The target is a lactococcin 972 family bacteriocin from an unclassified Curtobacterium.

Target sequence: MLGQGSEAGGIVIPDSGAGTSGERRSSVLQRSDGGGGSFWQWGVGSSDVWSNYFREKRCHGATAVGKKSRQVTGVPGGRYAYAITPKKFSGNQAYYHNC

Starting minibinder sequence: DNKYYGQTNIFLKGKSLFIEYIYDKKTKKLDASIIFSSSDGKDEKEIRYKKNMTKSELLDFLKKMSKKSSKEMQKFFDLAFDFFRDFIKFVESQ

Structure prediction before any mutation:
């Protein structure tokens, strides 16, 4: 992925359902790249892992990594990138990127 | 394997809303922590921490925050409301 400003982020998802408090407080820095606000959400359920990412004015995408890797890219600003894939027992991952 | 957990991060105009949640499909309750902060991180406030909420309780809270907030802040709560409404519907369809 070739960066034009801040270009990607993500997490290796903790295996316990109790998540760690420190990690939920990760960076809150707003990126000043002309793309507007962002919304990133990830999660793990009974059968799936997902990464959903939105940028107001900038092309973007999302990646979910479980049993398989699912990447959604090239999503125009103002729309959600939805990535979901069957989860593995541990080590699931979620990522976002800008274009 | 009845638990769904995740994080929602919203960044808009130098402010952020952070939501961490655990939803239990068996009991149909969720635990959530909601933190609002300024761009420099110095003014972080946990605006809700509650265990064993029903879906209606969470959605009502987000709607109330949206209604009493400035136009700028309303977007944060509306995005969170839409996410959790759709998320719970998705989980219940599983």

None of these binders has been made or tested, so all structures and binding effects are predictions.

## Design 1: F11I

Binder Phe11, in strand 1, rests on target Val28 and forms a backbone hydrogen bond with target Ser38. Would you keep F11I or drop it?

Drop it; predicted binding suffers badly. No reliable bound arrangement emerges, but a β-branched isoleucine may fit poorly where the flat ring lay.

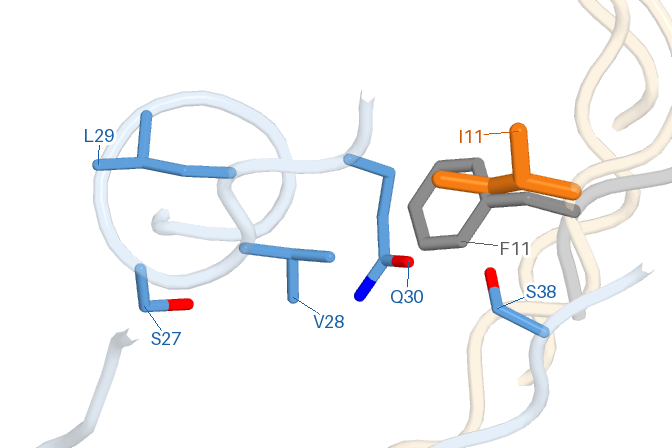
F11I near target Val28 and Ser38, with the old side chain gray, the new one orange and target residues blue. In every panel, a dashed line is a polar contact in that particular model; the text counts only contacts that most of the models share.

## Design 2: N9E/S33E

Binder Asn9 pairs its backbone with target Trp40, while binder Ser33, in strand 3, has no lasting contact. Does N9E/S33E favour or disfavour binding?

It favours predicted binding and becomes the baseline. Glu9 keeps the pairing, packs against target Trp40 and hydrogen-bonds to target Ser27; Glu33 only grazes target Arg24. The longer reach of Glu9 may explain the gain, though neither mutation is tried alone.

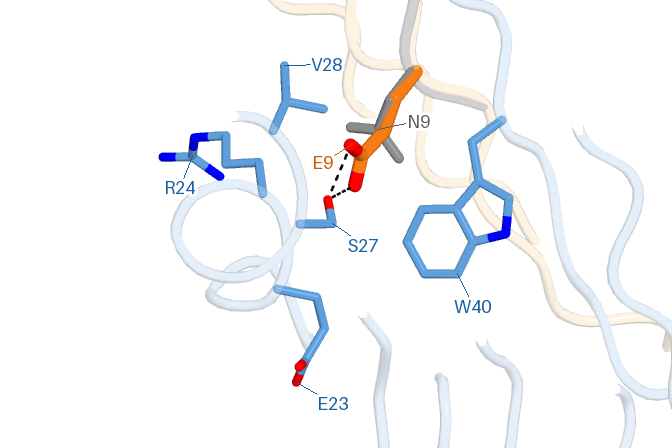
N9E beside target Ser27 and Trp40.

## Design 3: F18W/F87Y

Binder Phe18, in strand 2, lies against target Arg24, and binder Phe87, in helix 2, against target Trp50. Is F18W/F87Y likely to gain or lose affinity?

It is predicted to lose a great deal. Both rings keep their partners and Trp18 adds target Arg25, but the binder shifts and its Lys75 loses a salt bridge to target Glu56. Extra bulk at either site may displace it.

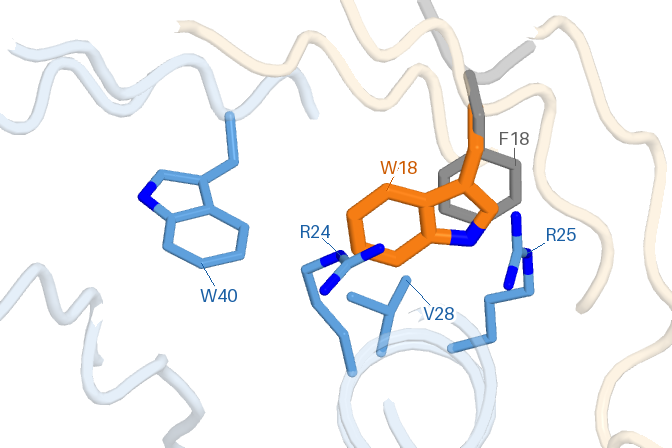
F18W beside target Arg24 and Arg25.

## Design 4: E9G/F11D

Binder Glu9 engages target Ser27 and Trp40, and binder Phe11 meets target Val28 and Ser38. Is E9G/F11D affinity-enhancing, affinity-reducing or neutral?

Strongly affinity-reducing, by prediction, with no dependable placement of the binder. Glycine and aspartate both favour strands poorly and offer little packing, which could undermine the pairing.

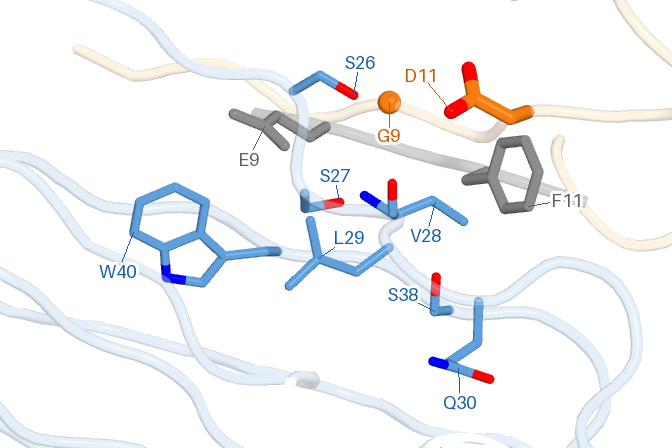
E9G/F11D near target Ser27, Val28 and Trp40.

## Design 5: K3I

Binder Lys3, early in strand 1, only brushes target Val44 and Gly45. Does binding survive K3I intact?

Yes, predicted binding is about the same, and the baseline stays. Ile3 skims those residues and target Ser46, probably too lightly to matter.

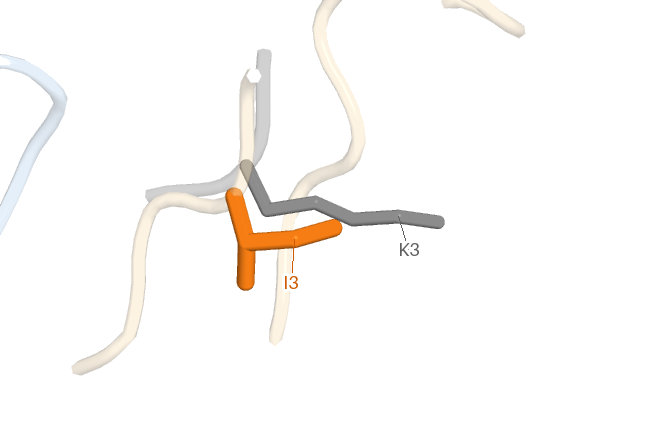
K3I, with no target residue close enough to draw.

## Design 6: Y4F

Binder Tyr4, in strand 1, covers target Gly45 and hydrogen-bonds to target Ser46. Is Y4F one to keep or drop?

Drop it; computed binding falls sharply. Phe4 still covers Gly45 but loses the hydrogen bond, suggesting that the tyrosine hydroxyl matters.

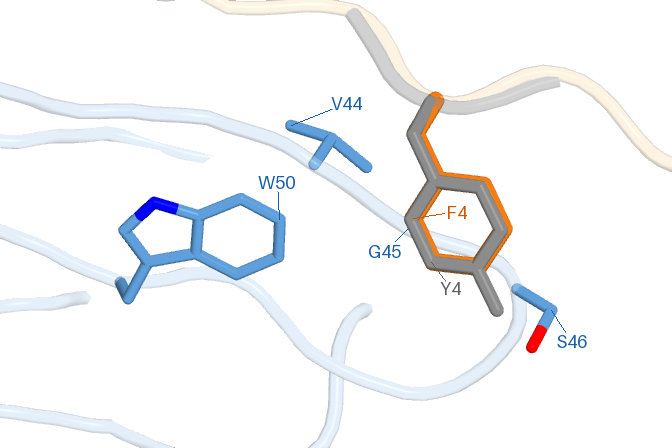
Y4F beside target Gly45 and Ser46.

## Design 7: K3F/F83L

Binder Lys3 grazes target Val44 and Gly45, while binder Phe83, in helix 2, leans on target Gln41. Does K3F/F83L help or hinder binding?

It greatly hinders modelled binding. Phe3 makes only glancing contacts, and Leu83 sits against target Phe39 and Tyr80. The binder moves, losing its bonds to target Ser46 and Glu56. That shift may be the cost, but neither mutation can be singled out.

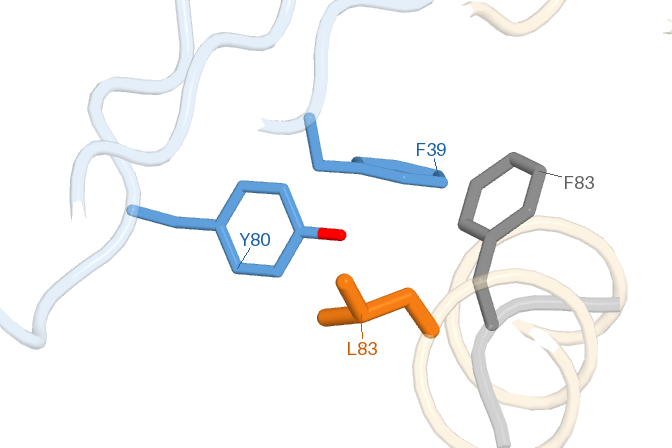
F83L near target Phe39 and Tyr80, with the old binder laid onto the new pose.

## Design 8: E9G

Binder Glu9 hydrogen-bonds to target Ser27 and both packs and pairs with target Trp40. Should E9G alone gain or lose affinity?

A large loss is predicted. Gly9 retains only the backbone bond. The side chain evidently contributes, perhaps through its contacts and by keeping the strand less flexible than glycine does.

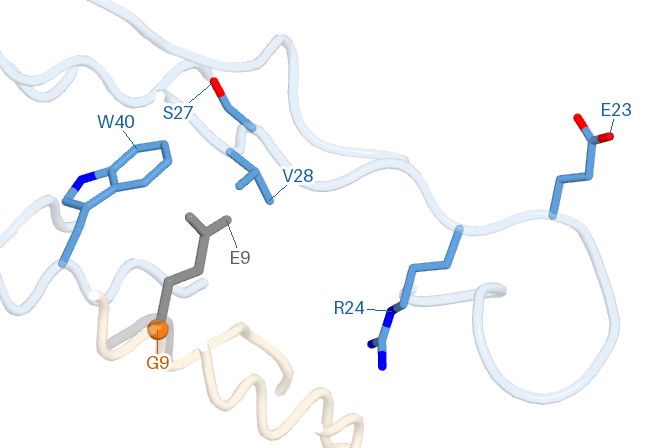
E9G beside target Ser27 and Trp40.

## Design 9: Y4D

The baseline's Tyr4 sits on target Gly45 and bonds to target Ser46. How would you categorise the effect of Y4D on affinity?

Affinity-reducing, in the prediction. Asp4 touches Gly45 but misses Ser46, and binder Phe76 loses its packing against target Gly37, Ser38 and Phe54. Polarity without tyrosine's reach seems insufficient.

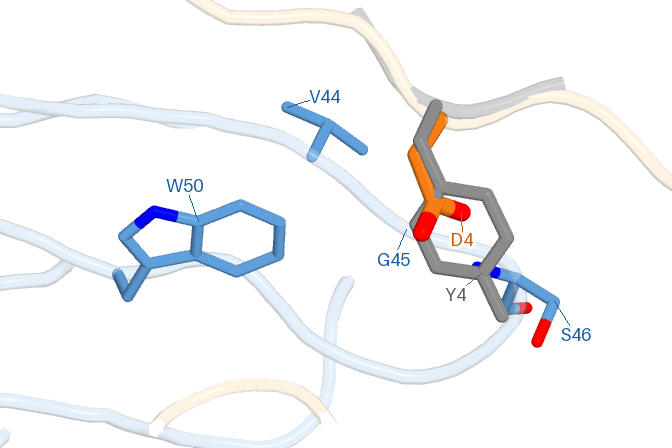
Y4D beside target Gly45 and Ser46.

## Design 10: Y5F/A80G

Binder Tyr5 nestles against target Ile13, Gly17 and Trp42 and pairs with the target backbone at Val44. Binder Ala80, in helix 2, contacts target Phe39. Does binding withstand Y5F/A80G?

No, it is predicted to weaken. Phe5 preserves the tyrosine's contacts, but Gly80 scarcely reaches Phe39, and the salt bridge to target Glu56 disappears. Glycine may loosen the helix, although the missing hydroxyl could also contribute.

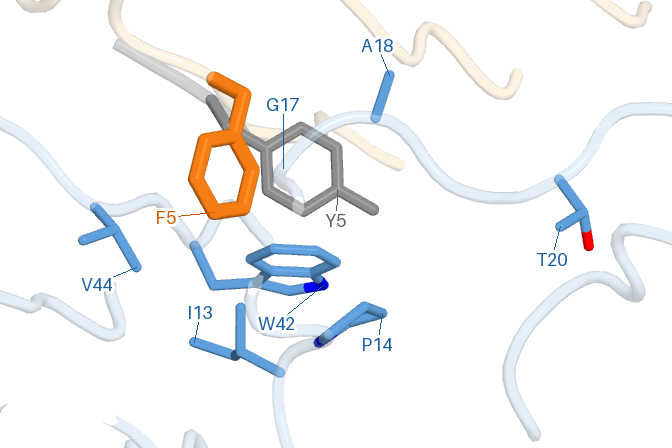
Y5F among target Ile13, Gly17, Trp42 and Val44.

## Design 11: Y4L/F83A

Binder Tyr4 contacts target Gly45 and Ser46, and binder Phe83 meets target Gln41. Would you keep Y4L/F83A?

No; expected binding suffers. Leu4 retains Gly45 but loses the Ser46 bond, and Ala83 contacts target Phe39 instead of Gln41. Losing either aromatic side chain could be responsible.

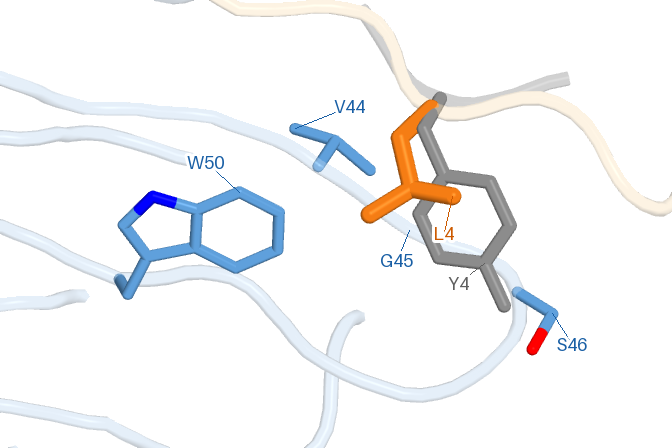
Y4L beside target Gly45 and Ser46.

## Design 12: Q7M/Y21I

Binder Gln7 packs against target Trp42 and pairs with its backbone. Binder Tyr21, in strand 2, lightly touches target Trp42 and Trp50. Is Q7M/Y21I favourable or unfavourable for binding?

Highly unfavourable, as computed. The complex is too uncertain to reveal a cause, though either mutation might disturb the binder's sheet where it meets the target.

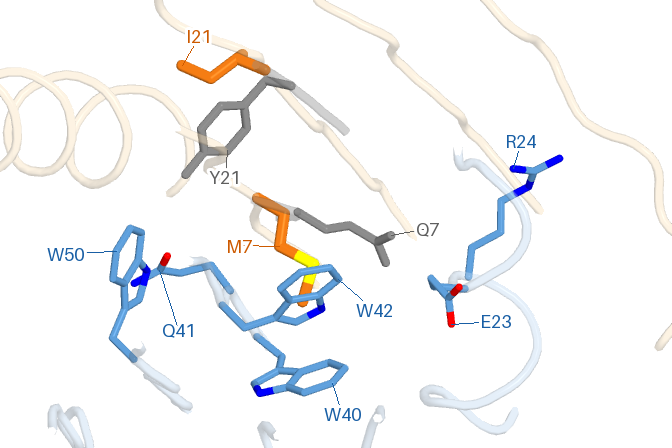
Q7M/Y21I laid onto the earlier design's pose, near target Trp42 and Trp50.

## Design 13: F90K

Binder Phe90, late in helix 2, has no persistent target contact. Is F90K likely to raise or lower affinity?

It is predicted to raise it, and this design becomes the baseline. Lys90 has no stable contact either. Binder Phe83 gains packing against target Phe39, but that also happens in weaker designs, so the contacts do not explain the improvement.

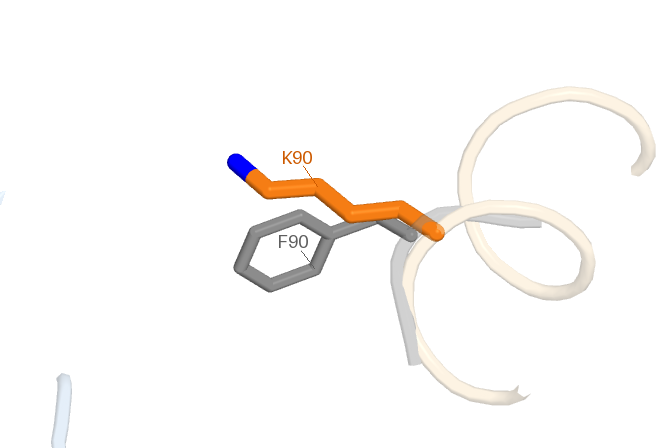
F90K, with no target residue close enough to draw.

## Design 14: K3I/I22E

Binder Lys3 skims target Val44 and Gly45, while binder Ile22, in strand 2, rests on target Ala18. Does K3I/I22E enhance affinity, reduce it or do neither?

Neither, by prediction, so the baseline stands. Ile3 grazes Val44, and Glu22 trades Ala18 for faint contact with target Gly17 and Thr20. Both positions appear peripheral.

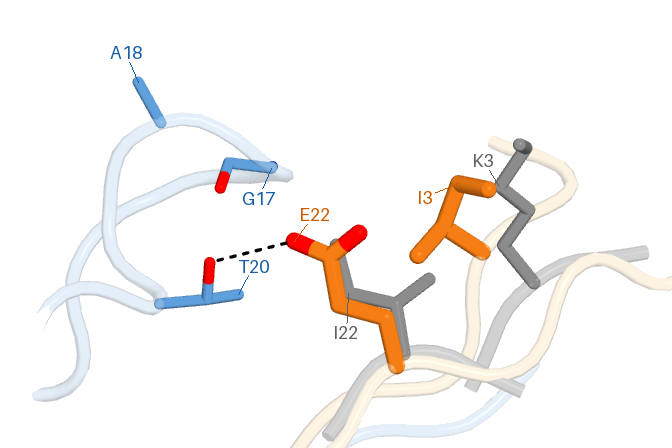
K3I/I22E with target Gly17, Ala18 and Thr20.

## Design 15: M65K/L79M

Binder Met65, in helix 1, has no regular target partner; binder Leu79, in helix 2, presses against target Phe39 and Phe54. Does binding come through M65K/L79M intact?

Yes, modelled binding holds, though neither mutation is adopted. Lys65 finds no partner, while Met79 keeps both rings and adds target Tyr80. Methionine plausibly suits this aromatic patch as well as leucine.

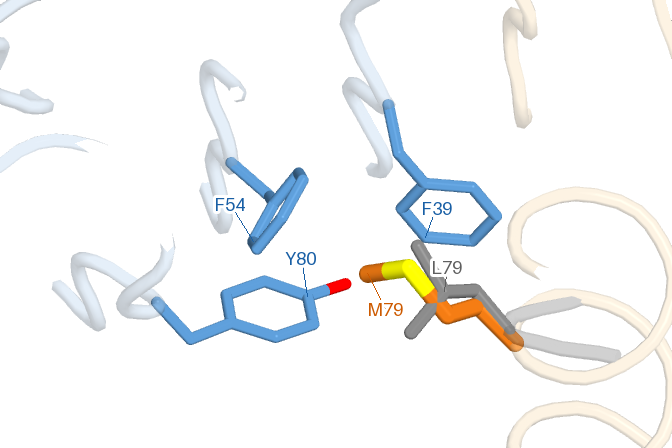
L79M among target Phe39, Phe54 and Tyr80.

## Design 16: L79M

The baseline's Leu79 still lies against target Phe39 and Phe54. Would you keep or drop L79M on its own?

Either would do; predicted binding hardly shifts, and leucine stays. Met79 again reaches target Tyr80, but binder Phe83 leaves target Phe39 and binder Glu9 stops packing against target Trp40, so gains and losses may cancel.

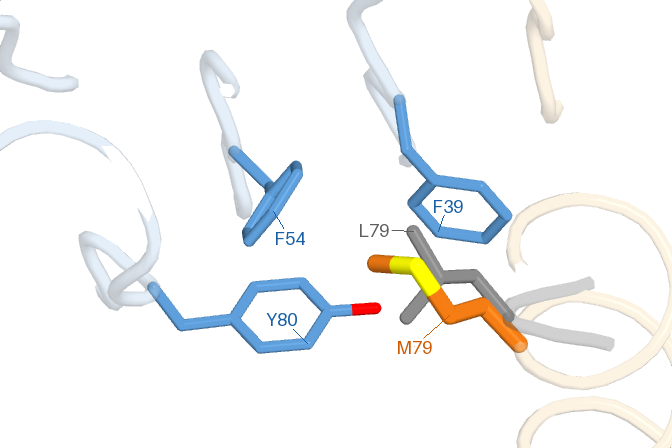
L79M beside target Phe39, Phe54 and Tyr80.

## Design 17: K55E

Binder Lys55, in helix 1, makes no sustained target contact. Does the charge reversal K55E favour or disfavour binding?

It disfavours predicted binding. Glu55 also lacks a target partner, yet the hydrogen bond to target Ser46 is lost and binder Ala80 leaves target Phe39. The effect is presumably indirect.

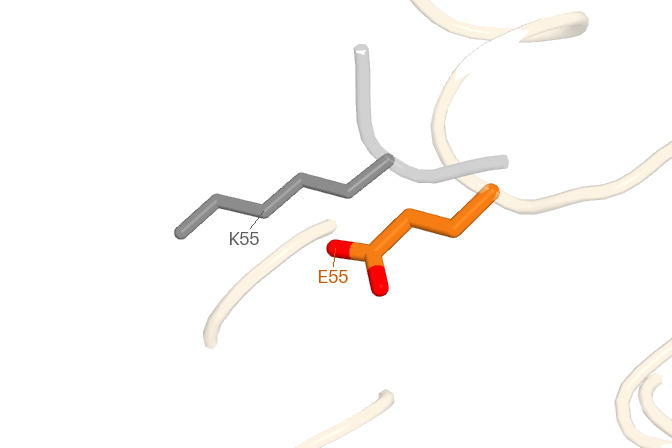
K55E, with no target residue close enough to draw.

## Design 18: K3I

With Lys90 now in the baseline, binder Lys3 still only brushes target Val44 and Gly45. Is K3I likely to gain or lose affinity here?

Likely neither; computed affinity holds, and lysine stays. Ile3 adds just a light touch on target Ser16, again suggesting a peripheral position.

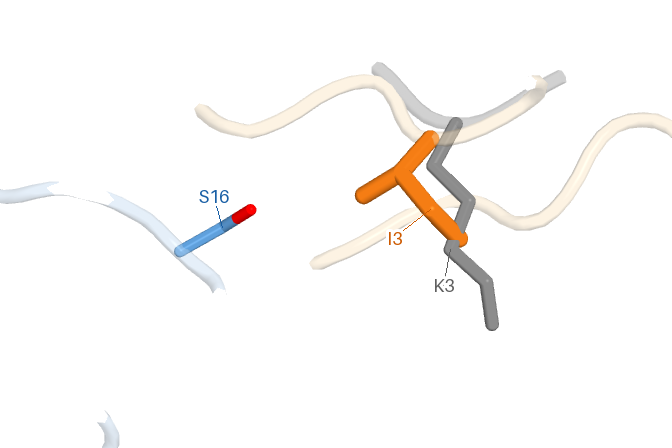
K3I near target Ser16.

## What the target wants

The best design carries N9E/S33E/F90K. It is predicted to bind far better than the start, with a confidently modelled interface.

Final sequence: DNKYYGQTEIFLKGKSLFIEYIYDKKTKKLDAEIIFSSSDGKDEKEIRYKKNMTKSELLDFLKKMSKKSSKEMQKFFDLAFDFFRDFIKKVESQ

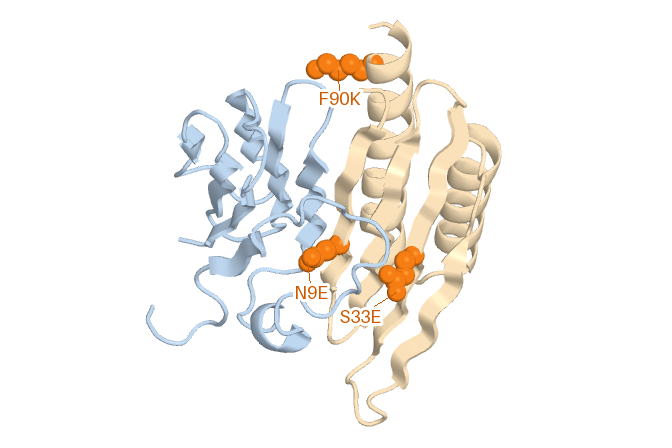
The final complex, with the target pale blue, the binder pale orange and the mutated side chains as orange spheres.

The predictions favour a binder strand whose residues 5, 7, 9 and 11 pair with the target backbone at Val44, Trp42, Trp40 and Ser38. Along it, they prefer tyrosine at 4 to reach target Ser46, a long polar side chain such as glutamate at 9, and phenylalanine at 11. Aromatic Tyr5 and polar Gln7 are worth retaining, though neither is mutated alone.

Binder helix 2 supplies hydrophobic packing: Phe76, Leu79, Ala80 and Phe83 cover the patch around target Phe39 and Phe54, and binder Phe87 meets target Trp50. Binder Lys75 adds a salt bridge to target Glu56. Methionine is tolerated at 79, and lysine is preferred to phenylalanine at 90.

In the binder, the predictions argue against glycine at 9, isoleucine at 11, glutamate at 55 and replacing Tyr4. Paired mutations also suggest caution about enlarging the rings at 18 and 87 or shrinking the side chains at 80 and 83.